# Designing a minibinder against FlbD

The target is the flagellar protein FlbD from Myxococcia.

Target sequence: MIWVTRLDGERVLLNDDQVLFVEATHDTLLVLSSGDRLRILESPEELVDRVAQWRQRIMGLSLLHELEPDPIGPGE

Starting binder: GPDGHLSPAELTAELVRVAPRLKAALRRLIRRYENRPGYRRVVALLRRFLRRLETVPPRDYVRIFADAARFILIVVKPDGGIKIYAPAPNPND

Computed backbone of the complex, before any changes:
């Protein structure tokens, strides 16, 4: 469980296991297994950090690591 | 909720929309890491997820994504690209 902030400033306690995917638009849109959509003020990177810290706290060793960072464009 | 709710059919349609780029990302990541020390468990997770996406009908996608959500986080970028966050590699693999 992690705290996130809706666009209107309301704090919501989120079950991170229910996040099927995140859409990074102008804001961060969570698509939940319930079918609910949730727009939050936290960036995708802030969300990842909170999920990782929570999972590390409850599991001891689980960190989230981006497997393939975006390539830095060579100026093509 | 106040940000909208997807019916089961609409949720499935969103997962079907994401699936082609997700499968491509999973295949690329498996190839990149399958022979790297420390990534054996991570690669196994990715292979299991990909195999399920390739073999089950779309109506079962909610369960497959939900099972994966316990281990990975999927971010869809504005350009449609996929970022996948997974547990840290074990250097003893």

All structures and binding outcomes here are computed predictions, not measurements.

## Round 1: Ile74Pro

Ile74, in the binder's first strand, rests on target Phe21 and shares a backbone hydrogen bond with Val22. As a result of Ile74Pro, predicted affinity is neither gained nor lost, so the starting design remains the current lead. Proline keeps both interactions, suggesting that its small nonpolar ring is adequate here.

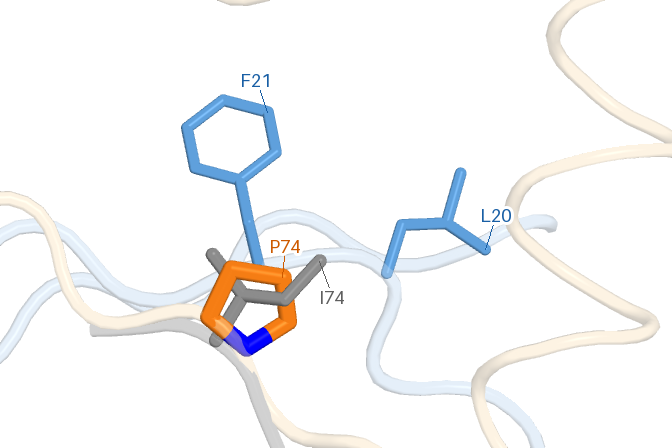
Ile74Pro near Leu20 and Phe21, with the old side chain gray, the new one orange and target residues blue. Each close-up shows one of several predicted models, with close polar atoms joined by dashes; some don't hold up in repeat predictions, and the text doesn't count them.

## Round 2: Gly4Tyr/Leu46Phe/Ala69Pro

The backbones of binder Gly4 and Ala69 hydrogen-bond to target Arg37 and Arg55, respectively, while Leu46 touches target Leu67. Where these substitutions are made, modeled affinity falls steeply, and they are discarded. All three interactions survive, and Tyr4 adds contact with Arg37, so the contacts do not explain the drop.

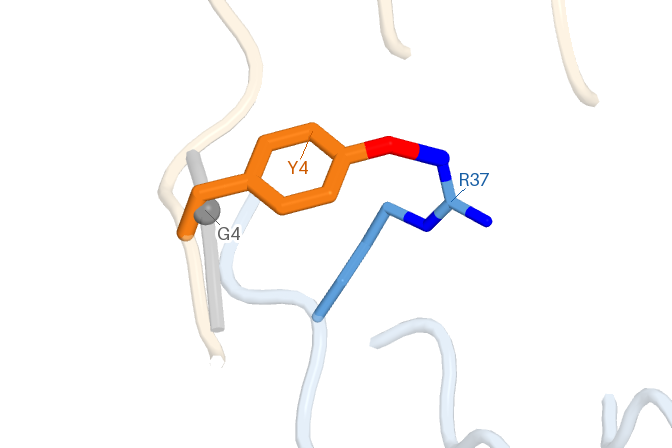
Gly4Tyr beside target Arg37.

## Round 3: Ile74Glu

Binder Ile74 again starts against target Phe21 and Val22. Ile74Glu likely makes the binder far looser than the current lead and is rejected. No reliable binding pose emerges. Since proline is tolerated, the probable cause is the cost of burying a carboxylate against a hydrophobic surface.

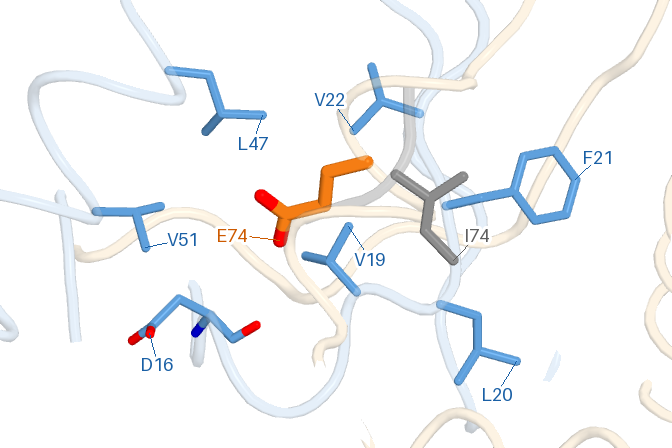
Ile74Glu laid onto the earlier pose, near target Val19, Leu20, Phe21 and Val22.

## Round 4: Ala69Gly

Ala69, in the binder's third helix, reaches target Arg55 through its backbone. Ala69Gly is likely neutral for binding, and the current lead stands. Glycine keeps the hydrogen bond, which needs no side chain.

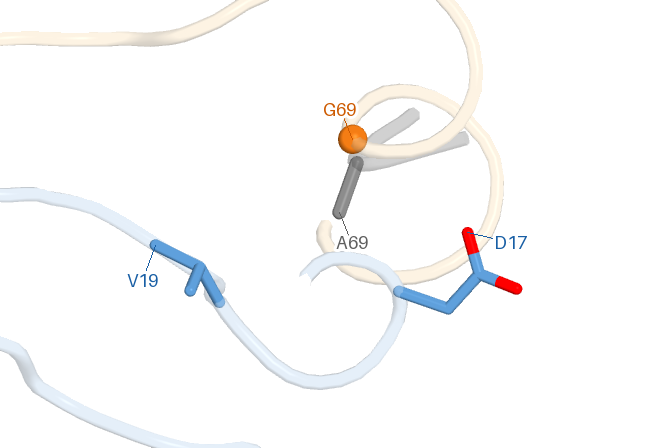
Ala69Gly near target Asp17 and Val19.

## Round 5: Leu73Met

Leu73, in the binder's first strand, lies against target Val19 and Val48. As a result of Leu73Met, predicted affinity is gained, and this variant becomes the current lead. Methionine gives up Val19 but contacts Leu47, Val48, Val51 and Leu64 of the target. Its flexible, unbranched chain probably fits this hydrophobic patch better.

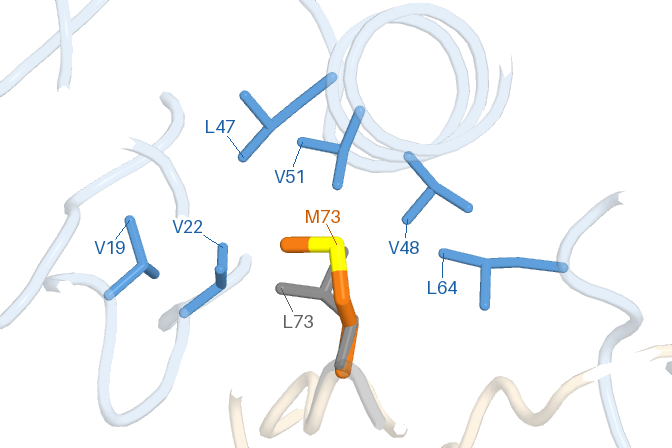
Leu73Met among target Val19, Val22, Leu47, Val48, Val51 and Leu64.

## Round 6: Pro87Val

Pro87, in a binder loop, only grazes target residues 62 to 64. Where Pro87Val is made, computed affinity is preserved, and the current lead is unchanged. Valine sits near target Val48, Val51 and Ala52, perhaps too loosely to help.

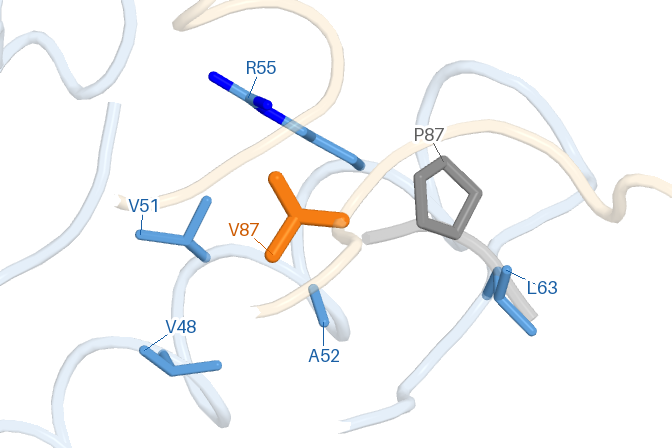
Pro87Val near target Val48, Val51, Ala52, Arg55 and Leu63, with the old binder laid onto the new pose.

## Round 7: His5Gln

His5, in the binder's N-terminal loop, touches target Gly35 and hydrogen-bonds to Asp36. His5Gln likely makes the binder neither tighter nor looser and is not kept. Glutamine touches both residues but bonds to the backbone of target Ser34, apparently an even trade.

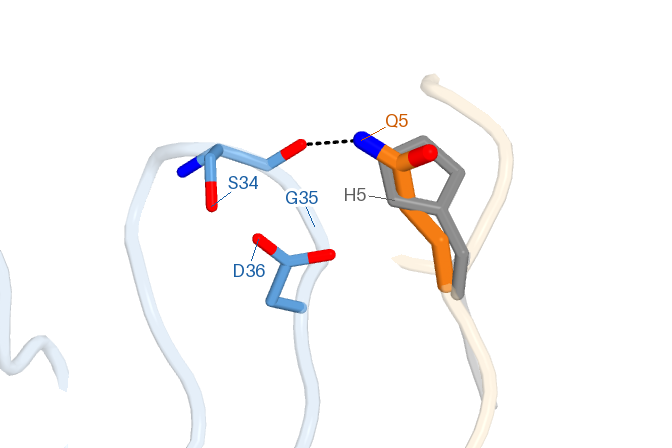
His5Gln beside target Ser34, Gly35 and Asp36.

## Round 8: His5Arg

The same histidine, bonded to target Asp36, now becomes arginine. His5Arg is likely neutral for binding, so histidine stays. Arginine forms a salt bridge with Asp36, but binder Pro2 and Asp3 lose contacts with target Arg6 and Arg39, which may offset it.

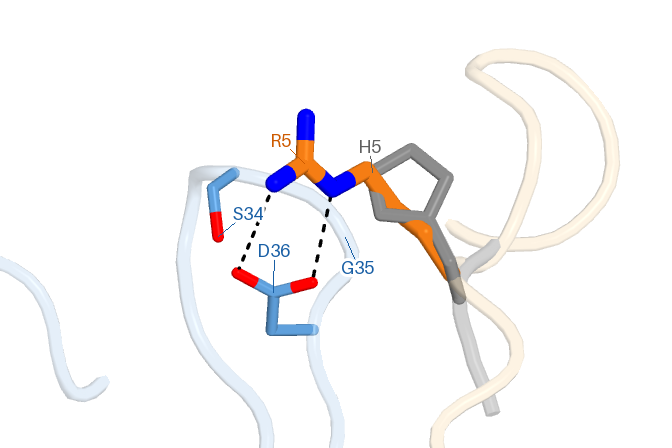
His5Arg beside target Ser34, Gly35 and Asp36.

## Round 9: Gly4Asp/His5Arg/Val62Glu

Binder Gly4 and His5 bond to target Arg37 and Asp36, while Val62 skims target Leu20 and Ser33. As a result of these substitutions, predicted affinity is neither gained nor lost, and none is kept. Asp4 and Arg5 form salt bridges with Arg37 and Asp36, Glu62 stays peripheral, and the Pro2 and Asp3 contacts recede again. Such charge pairs may scarcely repay the water they displace.

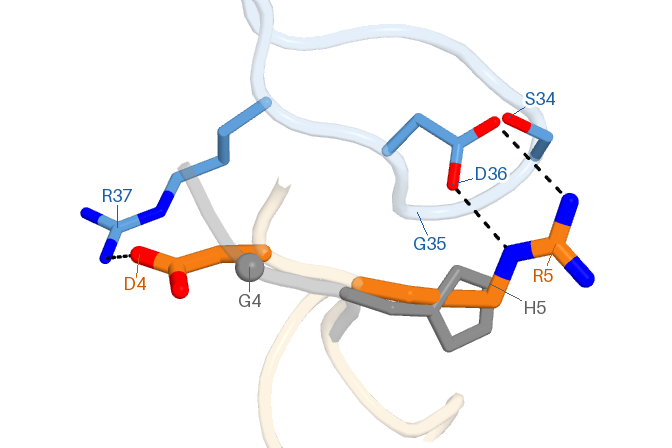
Gly4Asp and His5Arg along target Ser34, Gly35, Asp36 and Arg37.

## Round 10: Met73Phe/Tyr85Phe/Ala88Pro

Binder Met73 occupies the hydrophobic patch, Tyr85 meets target Val48, His65 and Glu66, and Ala88 shares a backbone hydrogen bond with target Leu63. Where these substitutions are made, modeled affinity slips, and the current lead stands. Phe85 keeps its neighbors, but Phe73 exchanges Val51 and Leu64 for Val19 and Val22. Pro88, which has no amide hydrogen, loses the bond to Leu63. Either change could contribute, though neither is isolated.

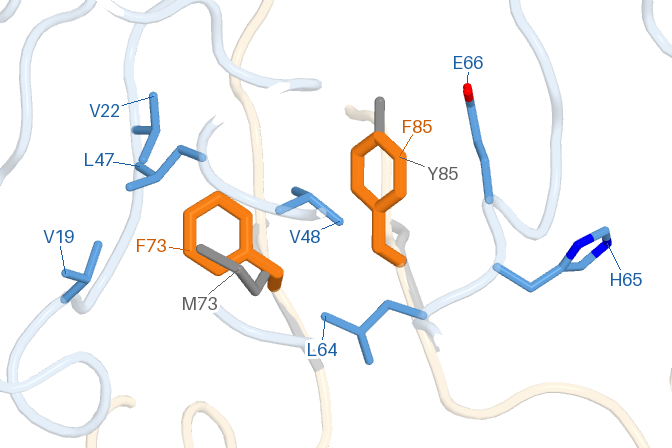
Met73Phe and Tyr85Phe near target Val19, Val22, Leu47, Val48, Leu64, His65 and Glu66.

## Round 11: Tyr33Asp

Tyr33, in the binder's first helix, touches target Leu67 and hydrogen-bonds to the backbone of Glu68. Tyr33Asp likely makes the binder tighter, and it joins Met73 in the current lead. Aspartate has no persistent target partner, while binder Val42 regains contact with Leu67. The contacts do not clearly explain the gain, but tyrosine's hold on the target's C-terminal tail appears dispensable.

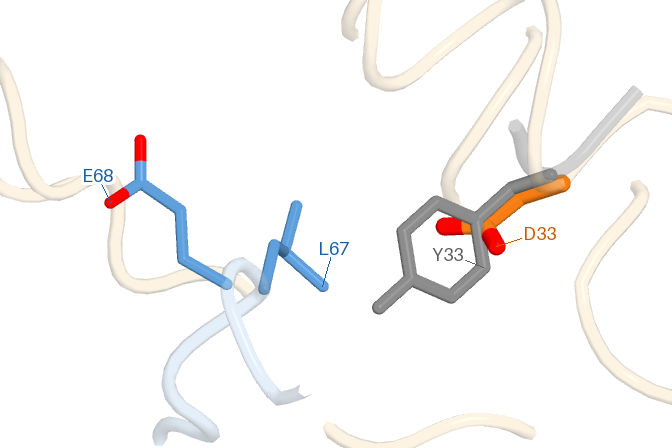
Tyr33Asp near target Leu67 and Glu68.

## Round 12: Leu29Asp/Leu45Arg/Pro87Val

Binder Leu29 touches target Leu67, Leu45 has no lasting target contact, and Pro87 brushes target Leu63 and Leu64. Together, these substitutions are likely beneficial for binding, and all enter the current lead.

The pose shifts, with neither Asp29 nor Arg45 steadily touching the target. Val87 now settles on target Val51 and Ala52, Pro89 meets Arg55 and Met59, and Tyr85 hydrogen-bonds to Glu45, although binder Lys83 loses its salt bridge there. Closer packing along this target helix is a plausible reason. Pro87Val alone was neutral in an earlier background, so it cannot take sole credit.

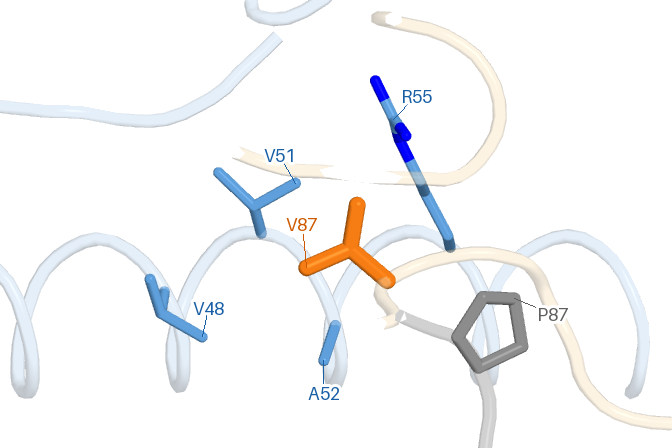
Pro87Val near target Val48, Val51, Ala52 and Arg55, with the old binder laid onto the new pose.

## Round 13: Asn90Lys

Asn90, near the binder's C-terminus, lightly touches target Met59. As a result of Asn90Lys, computed affinity is neither gained nor lost, so asparagine stays. The new hydrogen bond to target Gln56 uses the binder's backbone, suggesting that the lysine side chain adds little.

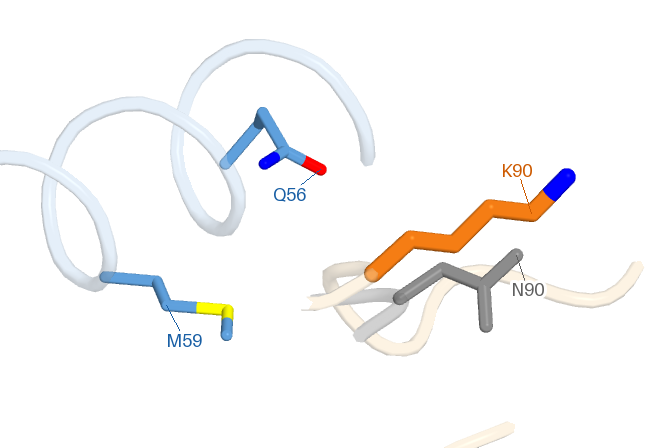
Asn90Lys near target Gln56 and Met59.

## Round 14: Asp3Glu/Phe65Ala/Phe71Glu

Binder Asp3 forms a salt bridge with target Arg6 and a hydrogen bond to the Arg39 backbone. Phe65 covers target Leu20, and Phe71 grazes Arg55. Where these substitutions are made, predicted affinity slips, and they are set aside. Glu3 loses both polar bonds, Glu71 remains marginal, and neither Ala65 nor binder Leu15 packs against Leu20. Uncovering that leucine may be costly, though the effects cannot be separated.

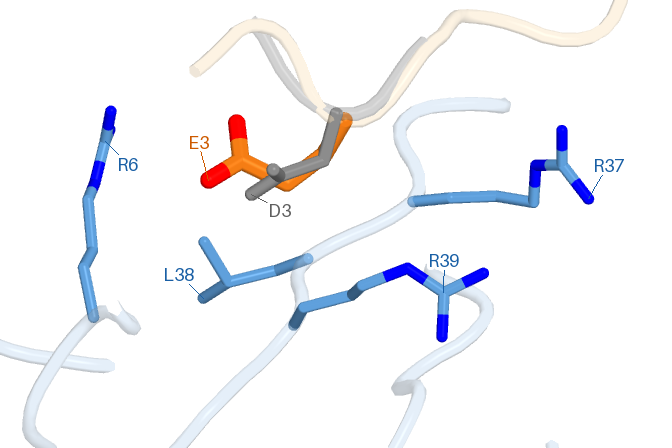
Asp3Glu near target Arg6, Arg37, Leu38 and Arg39.

## Round 15: Asp3Pro/Arg17Lys/Arg70Ala

Binder Asp3 and Arg17 form salt bridges with target Arg6 and Glu23, and the Arg70 backbone bonds to target Arg55. The substitutions likely make the binder neither tighter nor looser and are not adopted. Both salt bridges disappear, while Ala70 keeps the backbone bond. Neither charge pair therefore seems essential.

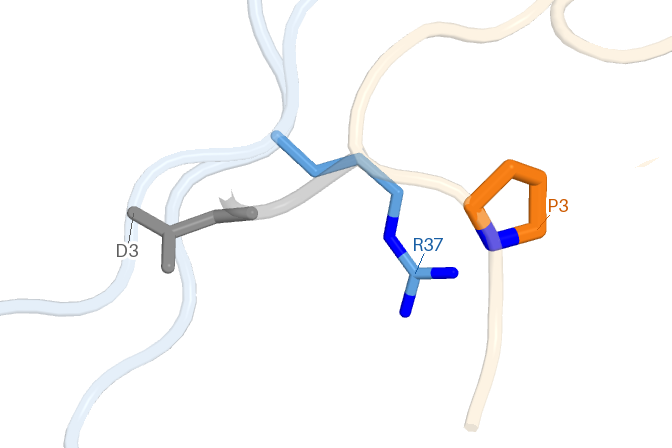
Asp3Pro near target Arg37, with the old binder laid onto the new pose.

## Round 16: Ala66Leu

Ala66, in the binder's third helix, barely reaches target Asp17 and Leu20. Ala66Leu is likely neutral for binding, leaving the current lead in place. Leucine contacts target Gln18, Leu20 and Ser33, a partly polar surface that may offer little reward for hydrophobic bulk.

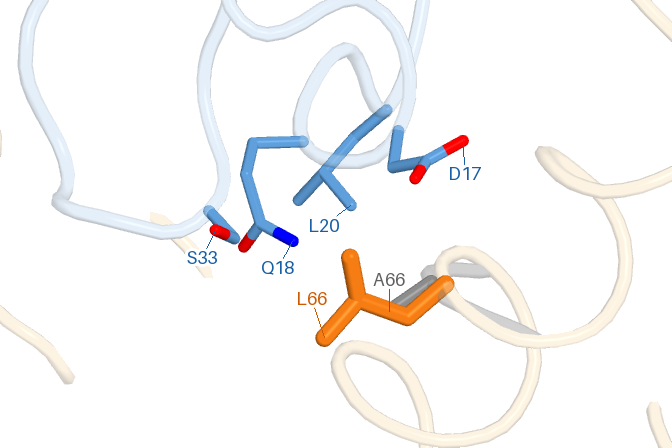
Ala66Leu among target Asp17, Gln18, Leu20 and Ser33.

## Round 17: Glu14Arg/Arg17Met/Pro89Asp

Binder Glu14 touches target Phe21 and lies near the like-charged Glu23, which pairs with binder Arg17. Pro89 rests on target Arg55 and Met59. As a result of these substitutions, predicted affinity is lost, and they are rejected. The pose shifts, and Arg14 takes over the salt bridge from position 17 but approaches the positive target Arg37. Asp89 gives up proline's packing. Repulsion and lost packing are both possible causes.

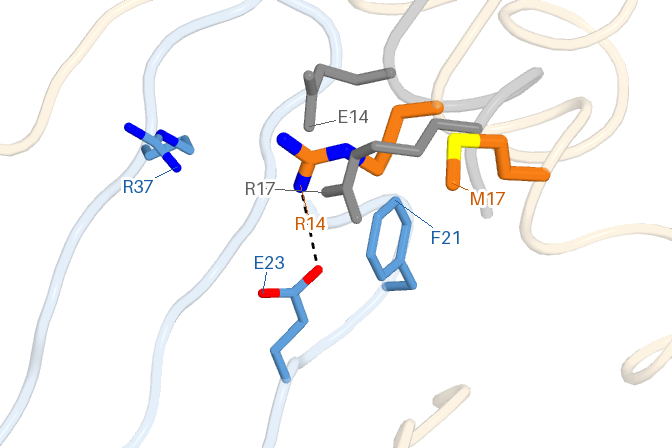
Glu14Arg and Arg17Met near target Phe21, Glu23 and Arg37.

## What the predictions favor

The best design comes from round 12. It carries Leu29Asp/Tyr33Asp/Leu45Arg/Leu73Met/Pro87Val and is predicted to bind far better than the starting design, through a confidently modeled interface.

Final binder: GPDGHLSPAELTAELVRVAPRLKAALRRDIRRDENRPGYRRVVARLRRFLRRLETVPPRDYVRIFADAARFIMIVVKPDGGIKIYAVAPNPND

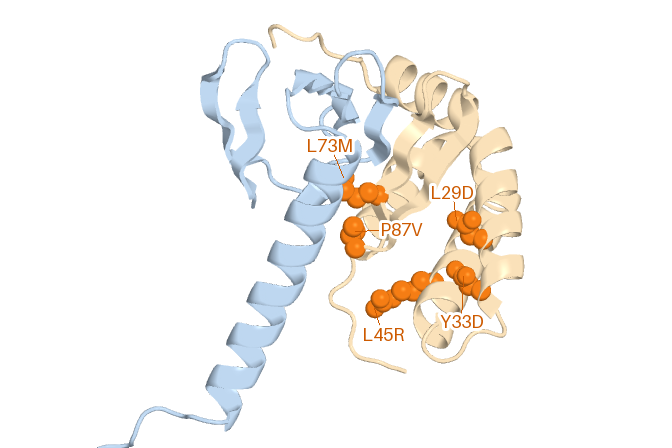
The final complex, with the target pale blue, the binder pale orange and side chains that differ from the start as orange spheres.

The predictions favor a binder strand that pairs with target Val22 and Ala24 through the backbone at positions 74 and 76. Position 74 suits a nonpolar side chain, and position 73 suits a flexible methionine among target Val19, Val22, Leu47, Val48 and Val51. Binder Leu11, Leu15, Val18 and Phe65 provide hydrophobic cover for target Leu20 and Phe21. Tyr85, Val87 and Pro89 line the target helix from Glu45 to Met59, although their individual contributions are unresolved.

The binder's N-terminal loop holds target Gly35 and Arg37 by backbone bonds and accepts several polar side chains at position 5. Extra salt bridges there bring no predicted gain, and contact with target Leu67 appears unnecessary. The clearest thing to avoid is a negative charge at position 74. Combinations that uncover target Leu20 or remove the packing of binder Pro89 also fare worse in the models.